# A Loop Glutamate and Its Neighbouring Helix: Recognition by a Nanobody

## The acidic loop and the helix beside it

The most distinctive residue of this site is a glutamate in an exposed loop, set between a leucine and a threonine. It offers a negative charge with greasy surface close by. A second glutamate lies three residues further on, and a helix supplies the rest of the site. The target is a DUF4160 domain-containing protein from Alphaproteobacteria, and the binder is a nanobody. Every structure and every binding outcome described here was computed; none was measured in a laboratory.

Target sequence: MAVRALYLLPEMKPMPTVAIVAGVRIIFYWNDHSPPHFHVEFAEHRGQVSLETLELMEGSLPAAKLAAIRLWASSRQKDLLECWNKARNNEHPGMVE

Starting nanobody sequence: QVQLVESGGGLVQAGGSLRLSCAASGRTSDIRAVGWFRQAPGKERESVAAINWILGSTHYADSVKGRFTISRDNSKNTVYLQMNSLKPEDTAVYYCAASLIGLSRKPEAYDYWGQGTQVTVSS

In silico complex, binder last:
Amino acid sequence: MAVRALYLLPEMKPMPTVAIVAGVRIIFYWNDHSPPHFHVEFAEHRGQVSLETLELMEGSLPAAKLAAIRLWASSRQKDLLECWNKARNNEHPGMVE
Amino acid sequence: QVQLVESGGGLVQAGGSLRLSCAASGRTSDIRAVGWFRQAPGKERESVAAINWILGSTHYADSVKGRFTISRDNSKNTVYLQMNSLKPEDTAVYYCAASLIGLSRKPEAYDYWGQGTQVTVSS
């Protein structure tokens, strides 16, 4: 008899954080349907950053934090695209360093 | 420390084709996107096409979609703009630009610029 695991349902999983950069959490949402992007969280700020442009698409982030994220992401765009593809397929994206 | 050199401009009759080249040198590993811009006399510099250096995705201005194609030669650090079905309205100085961050339609997002190459389309 197979045991039902609490974590088999994708919508019950925590949103995967793939990195923390300058204190900002970098997150890929499950089954996200927009052009490839990731979410950023810092204090009260929430935002979405495009993988193609590394511009803030929605929300807000302090300018210095956004600059740090953009620089960090600019050398990791392939890794971040892989995270996007995994999270869209309900596969855990892992960590990015 | 990135240098960009455009070539391939010239005079062509309407309906004709040209291929522009943008050769990058220097710290080319720092490049994240390359864009083509153009500026006609008395007009603002406008985005024509751009390619993400890492992801390979592209943007085009609506006025050139279906006629122009941007591509990259990975072996030569060179970006091309194939311009087909040229119109007199395409007459401009064409500039190649490189961004250290990513794609943009905005000129201010580009860190390095070439000298420009003239394209003139006669009727």

Residues are numbered sequentially along each chain, not by an antibody scheme. The two glutamates are the target's E52 and E55, in the loop L51 to E55. The target's helical residues run from R70 to L81.

In the starting model, the binder's CDR1 residue R32 packed against the target's S74 and hydrogen-bonded to its backbone. In CDR2, N52 hydrogen-bonded to the backbone of the target's E52, I54 lay against Q77 and K78, and L55 touched L51, E52, Q77 and L81. In CDR3, I101 met L54, while L103 packed on E52 and paired with it backbone to backbone.

## CDR2 and the helix face

Trial 1 made one mutation in CDR2, W53L. For the W53L variant, the predicted binding affinity held steady, so the starting design remained the current lead. W53 had no lasting contact with the target, and neither did L53. A side chain that touches nothing can probably change size without much consequence, which would fit the result.

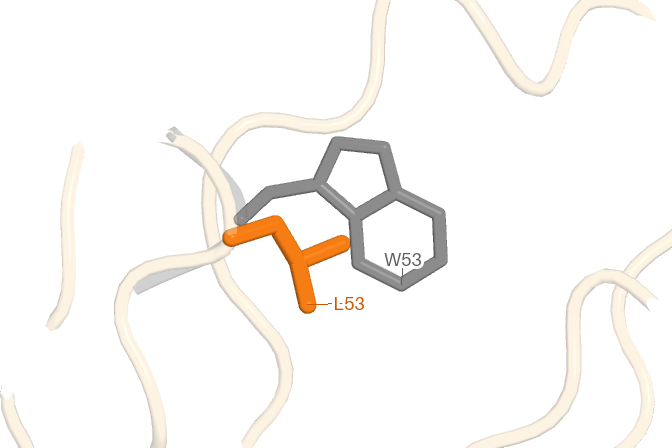
W53L in close-up, with the old side chain in gray and the new one in orange; no target residue, which would be blue, is close enough to be drawn. Here and below, any dashes link polar atoms that lie close in one sampled model; the text goes by what most predictions agree on, which may be fewer bonds.

## CDR1, CDR3 and S74

Trial 2 combined R32K in CDR1 with L100R and G102A in CDR3. The likely effect of this set was much stronger binding, by prediction, and all three mutations were carried forward. K32 still packed on the target's S74 but lost the hydrogen bond to its backbone. Residue 100 only grazed S74 before and after. A102 settled against T53 and L54, where G102 had made only slight contact; its methyl group probably added a little nonpolar surface. Elsewhere N52 gained a hydrogen bond to Q77, while L103 lost its backbone pairing with E52. The trial cannot divide the credit among the three.

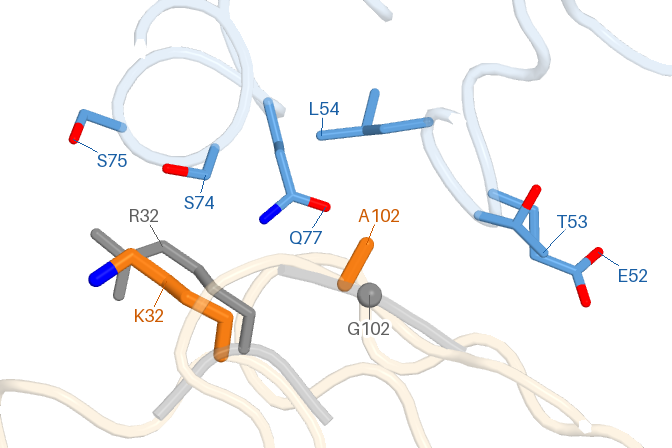
R32K and G102A near the target's E52, T53, L54, S74, S75 and Q77.

Trial 3 applied K32R, S99T and R100L to that lead, leaving A102 in place. Basically, the combination pushed predicted binding downward, and the current lead was kept. R32 regained its hydrogen bond to the backbone of the target's S74, yet this did not rescue the variant. T99, like S99, had no lasting contact, and L100 merely skimmed S74 as R100 had. The losses lay elsewhere: N52 no longer hydrogen-bonded to Q77, and I101 no longer packed on L71. The contacts do not show which mutation was responsible.

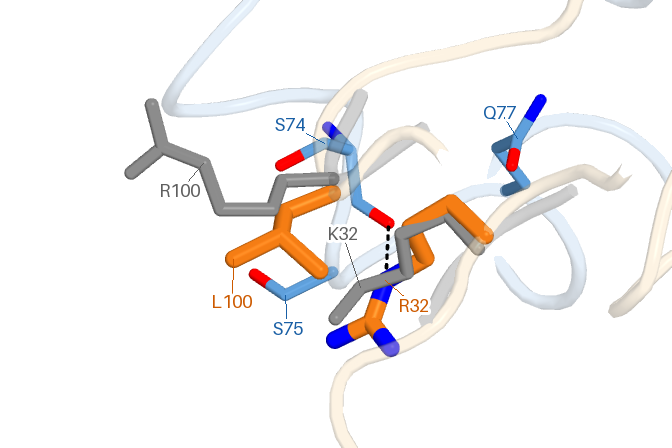
K32R and R100L near the target's S74, S75 and Q77.

## CDR3 along the two glutamates

Trial 4 made a single CDR3 mutation, L103N. The L103N change was predicted to help binding, and it joined the current lead. L103 had by then only light contact with the target's E52 and T53. N103 packed on E52 and hydrogen-bonded to it, a plausible benefit of placing a polar amide beside a carboxylate. The binder's S57 also came to pack on E52 and hydrogen-bond to it, and the backbone of T58 added another hydrogen bond. The packing of K32 on S74 was lost, evidently at a tolerable cost.

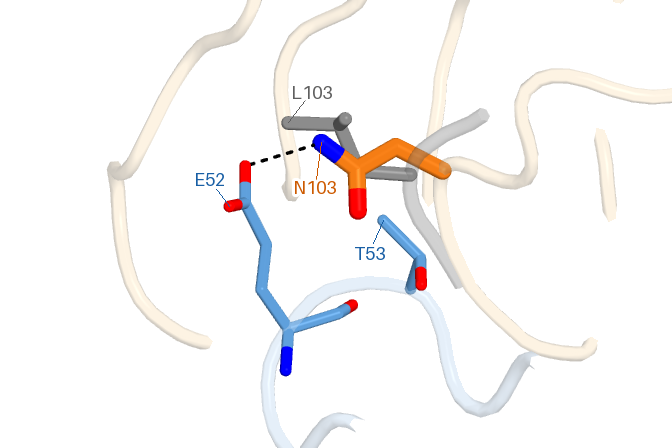
L103N beside the target's E52 and T53.

Trial 5 changed one residue further along CDR3, R105T. For the R105T variant, the predicted binding affinity declined sharply, and R105 was retained. R105 had packed on the target's E55 and hydrogen-bonded to it through its own backbone; T105 had no lasting contact. Threonine is shorter and uncharged, so it probably suited the space beside a glutamate less well than arginine. Contacts from L55 to K78, from T58 to E52 and from S104 to E55 disappeared as well.

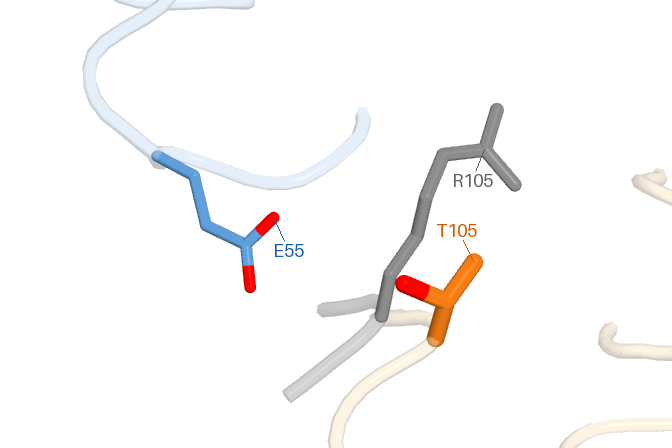
R105T beside the target's E55.

Trial 6 joined two CDR2 mutations, N52S and W53L, to N103L in CDR3. The likely effect of the three together was stronger binding, again by prediction, and all were carried forward. N52 had hydrogen-bonded to the backbone of the target's E52; S52 made no lasting contact, and residue 53 had none before or after. L103 kept its packing on E52 but gave up the hydrogen bond of N103. The backbone hydrogen bonds from T58 to E52 and from R105 to E55 also vanished. The listed contacts therefore do not explain the gain, and no single mutation can claim it. The result does suggest that the value of residue 103 depends on its surroundings.

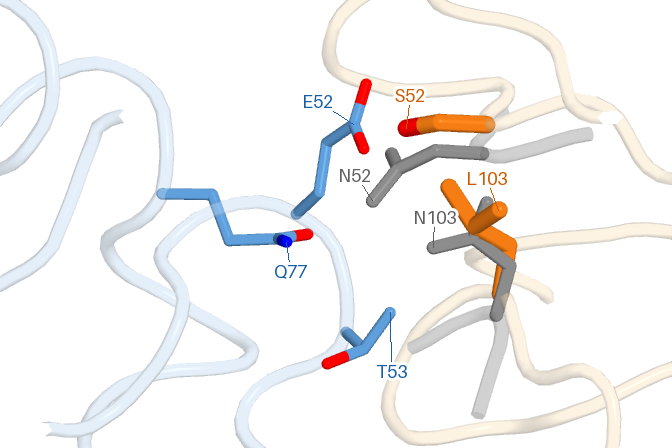
N103L and N52S near the target's E52, T53 and Q77.

## L55 between loop and helix

Trial 7 combined K32L in CDR1, L55E in CDR2 and K106E in CDR3. Basically, the set pushed predicted binding far downward, and the current lead stood. In that lead, K32 lightly touched the target's S74 and S75, L55 packed on E52, Q77 and K78, and K106 packed on E55. The model could not place the variant reliably, so its new contacts are unknown. Two added negative charges close to the target's glutamates probably caused repulsion, though the trial does not separate them from K32L.

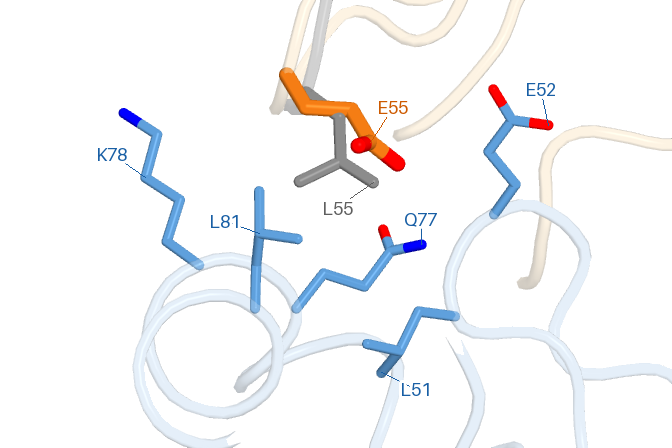
L55E, laid onto the earlier design's pose, near the target's L51, E52, Q77, K78 and L81.

Trial 8 brought together L55Y and S57R in CDR2 with R100T in CDR3. The combined change was predicted to hurt binding badly, and none of it was kept. Before it, L55 packed on the target's E52, Q77 and K78, S57 packed on E52 and hydrogen-bonded to it, and R100 only brushed S74. No dependable placement emerged afterwards. Both CDR2 replacements were much larger than the originals, and crowding is a reasonable suspicion. The positive charge of R57 near E52 was evidently not enough to compensate.

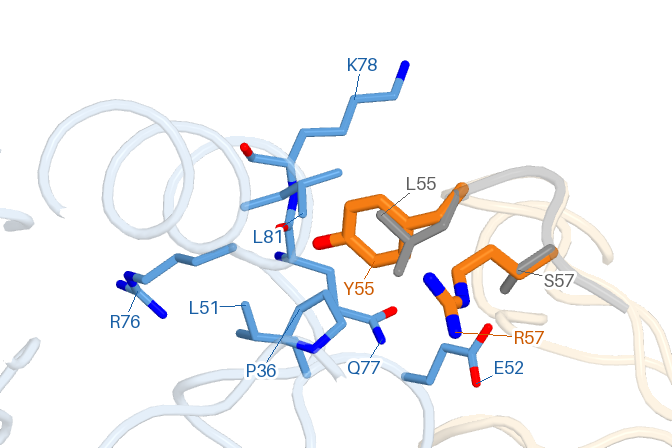
L55Y and S57R, laid onto the earlier design's pose, near target residues including E52, R76, Q77 and K78.

## I101 and its neighbours in CDR3

Trial 9 made three CDR3 mutations, I101N, L103V and K106L. For this triple variant, the predicted binding affinity fell steeply, and the current lead was unchanged. I101 had packed on the target's L54, R70, L71 and S74, L103 on E52, and K106 on E55. The variant's own position remained uncertain. A polar asparagine probably suited the leucines around I101 poorly, while K106L removed a positive charge beside E55; their shares cannot be told apart.

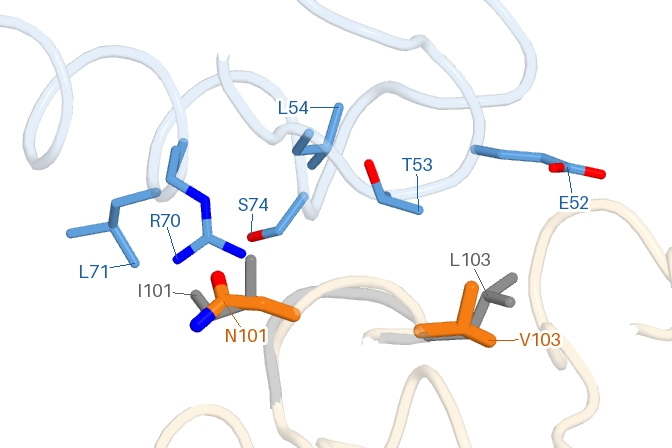
I101N and L103V, laid onto the earlier design's pose, near the target's E52, T53, L54, R70, L71 and S74.

Trial 10 paired I54Y in CDR2 with A102H and S104N in CDR3. The likely effect was much weaker binding, according to the prediction, and the three were dropped. I54 had packed on the target's K78, A102 on T53 and L54, and S104 had hydrogen-bonded to E55. The computed pose was too unsure to show what replaced them. Histidine is far bulkier than alanine and tyrosine larger than isoleucine, so poor fit is a possible cause.

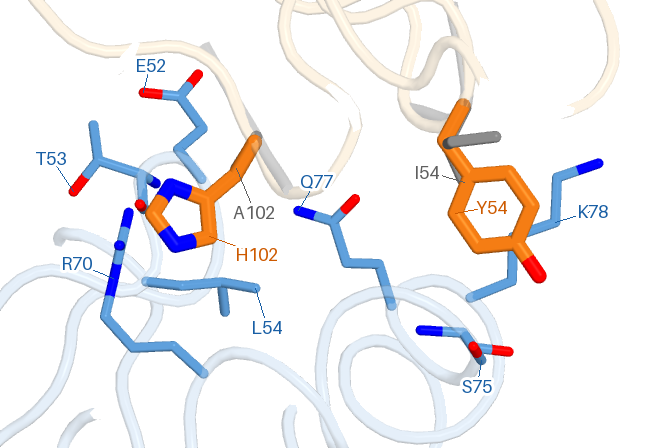
A102H and I54Y, laid onto the earlier design's pose, near target residues including T53, L54, Q77 and K78.

Trial 11 mutated CDR2 at L55Y and S57L, and CDR3 at S104G. Basically, these mutations pushed predicted binding steeply downward, leaving the current lead in place. L55 had packed on the target's E52, Q77 and K78, while S57 and S104 had hydrogen-bonded to E52 and E55 respectively. Leucine and glycine have no side-chain hydroxyl, so both glutamates probably lost a polar partner. With no trustworthy pose, that remains an inference, and L55Y may have contributed.

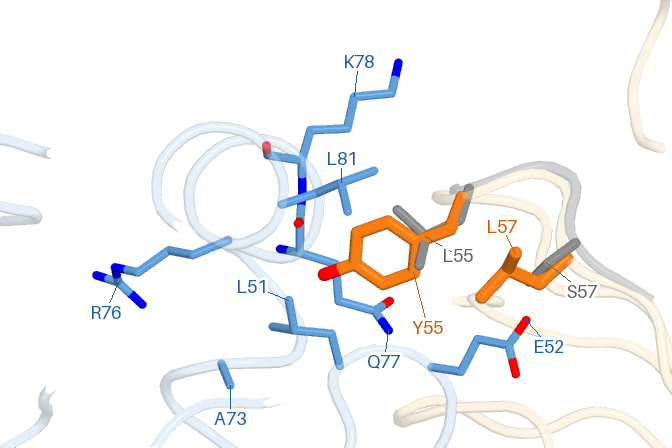
L55Y and S57L, laid onto the earlier design's pose, near target residues including E52, Q77, K78 and L81.

Trial 12 combined S57L in CDR2 with I101Y and L103R in CDR3. The triple change was predicted to be strongly harmful to binding, and the lead did not move. S57 had hydrogen-bonded to the target's E52, L103 had packed on it, and I101 had lain against L54, R70, L71 and S74. The new arrangement could not be modelled with confidence. Tyrosine is larger and more polar than isoleucine, perhaps a poor match for the leucines, but the other two mutations confound the case.

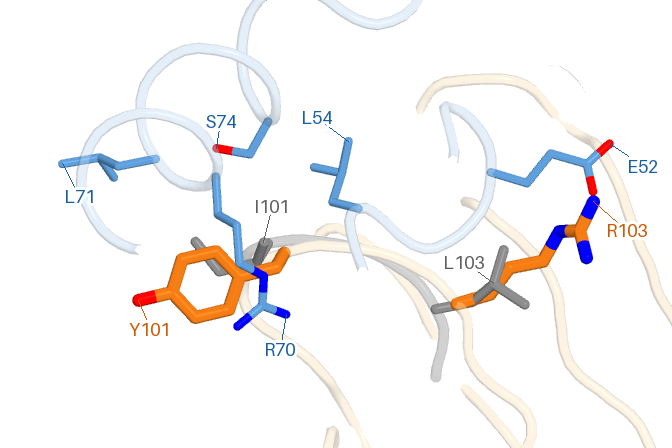
I101Y and L103R near the target's E52, L54, R70, L71 and S74.

## Helix and loop contacts together

Trial 13 spread its mutations over all three loops: K32I, I54Q and L103A. For the combination, the predicted binding affinity dropped heavily, and the lead was retained. Here the new contacts could be read. I32 lightly touched the target's S74 and Q77. Q54 packed on Q77 and hydrogen-bonded to the backbone of S74, Q77 and K78, where I54 had packed on K78. A103, however, only grazed E52 and T53, whereas L103 had packed on E52. The smaller side chain probably gave up useful contact there, and the added hydrogen bonds did not make up the deficit.

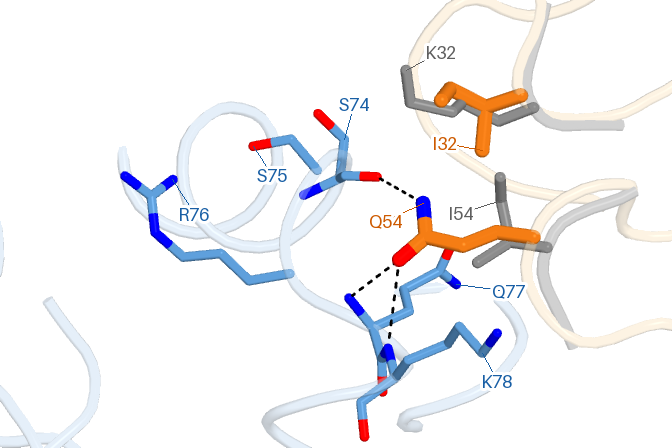
I54Q and K32I near the target's S74, S75, R76, Q77 and K78.

Trial 14 placed I101W, L103N and K106E together in CDR3. The likely effect was far weaker binding, as predicted, and the lead kept I101, L103 and K106. These had packed on the target's L54, R70, L71 and S74, on E52, and on E55, in that order. The variant found no settled pose. K106E set a negative charge near the negative E55, a probable source of repulsion, while tryptophan's bulk may also have mattered. L103N, favorable alone in an earlier background, did not save this combination.

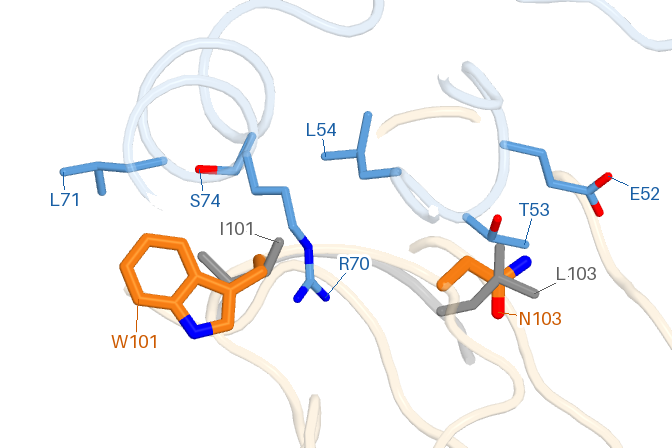
I101W and L103N near the target's E52, T53, L54, R70, L71 and S74.

Trial 15 combined S57K in CDR2 with I101F and L103P in CDR3. Basically, the set pushed predicted binding sharply downward, and it was not adopted. S57 and L103 had both met the target's E52, and I101 had packed on L54, R70, L71 and S74. The model again gave no firm placement. Phenylalanine is nonpolar like isoleucine but larger and flat, so greasiness alone may not satisfy this spot. The accompanying mutations keep that reading tentative.

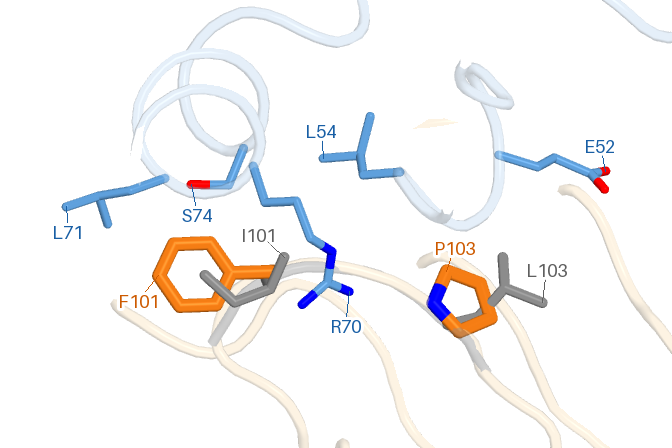
I101F and L103P, laid onto the earlier design's pose, near the target's E52, L54, R70, L71 and S74.

Trial 16 joined K32H in CDR1, L55N in CDR2 and R100S in CDR3. The three-part change was predicted to damage binding severely, and the lead survived intact. K32 and R100 had made only glancing contact around the target's S74, whereas L55 had packed on E52, Q77 and K78. The variant's pose was unreliable. Asparagine is polar and offers less nonpolar surface than leucine, a likely handicap, although L55N was not tried alone.

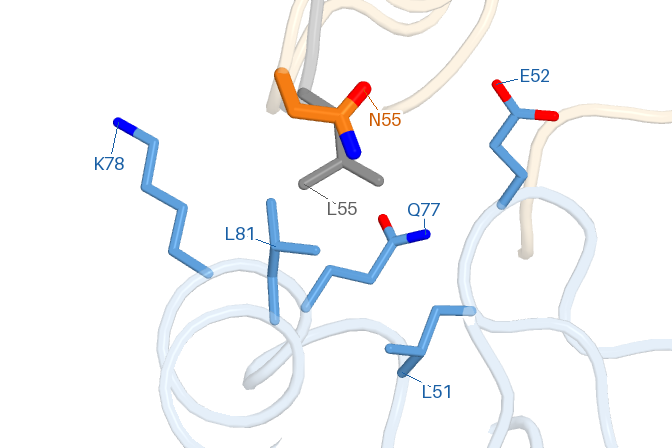
L55N, laid onto the earlier design's pose, near the target's L51, E52, Q77, K78 and L81.

Trial 17 made one mutation, L55R. For the L55R variant, the predicted binding affinity declined greatly, and L55 stayed. With no other mutation present, the loss belongs to this substitution. L55 had packed on the target's E52, Q77 and K78; R55 could not be placed with confidence. Arginine might have been expected to favor E52, but it also brought a positive charge near the positive K78, which may have counted against it.

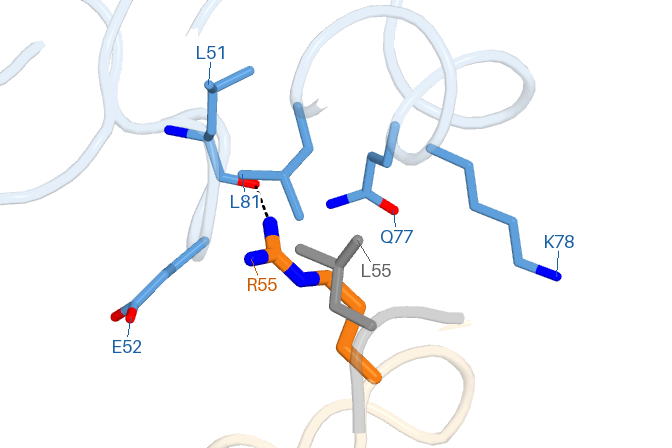
L55R near the target's L51, E52, Q77, K78 and L81.

The best design overall was therefore the lead established in trial 6. It carries R32K, N52S, W53L, L100R and G102A, and its predicted binding is far stronger than that of the starting nanobody.

Final nanobody sequence: QVQLVESGGGLVQAGGSLRLSCAASGRTSDIKAVGWFRQAPGKERESVAAISLILGSTHYADSVKGRFTISRDNSKNTVYLQMNSLKPEDTAVYYCAASRIALSRKPEAYDYWGQGTQVTVSS

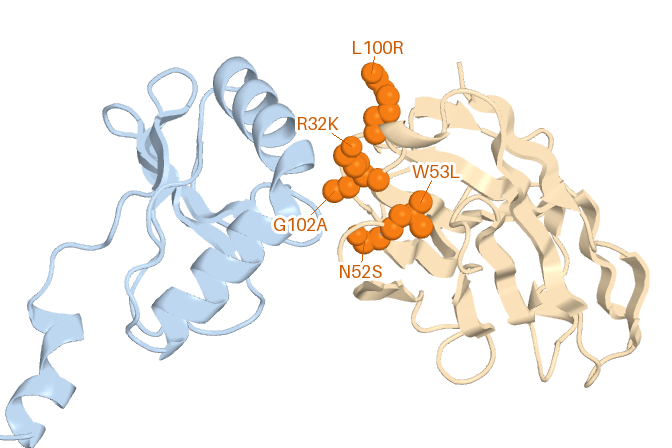
The whole final complex, with the target in pale blue, the binder in pale orange, and the side chains that differ from the start as orange spheres.

## What this target wants from a binder

The predictions favor a compact, nonpolar center with small polar or positively charged residues around it. Leucine at binder position 55 has the clearest support: arginine alone was strongly unfavorable, and glutamate, tyrosine and asparagine failed within combinations. Isoleucine at 101 suits the target's L54 and L71; asparagine, tyrosine, tryptophan and phenylalanine all accompanied large predicted losses, though never alone. I54 and the small A102 also belong to the favored set, with less certainty.

Around the glutamates, the predictions favor serine at 57 and 104, where it can hydrogen-bond to E52 and E55, and lysine at 106 beside E55. Those preferences rest on combined mutations. R105 has firmer support, since R105T alone was costly. Position 103 depends on context: asparagine helped in one background, while leucine belongs to the best design. K32 and R100 accompany the better designs, but their individual value is unresolved, and position 53 tolerated W53L without a predicted change.

What to avoid, on this evidence, is added negative charge near E52 or E55, bulky replacements at 55, 101 or 102, and reliance on hydrogen bonds alone. Trials 3 and 13 both gained hydrogen bonds to the target's backbone and were still predicted to bind less well.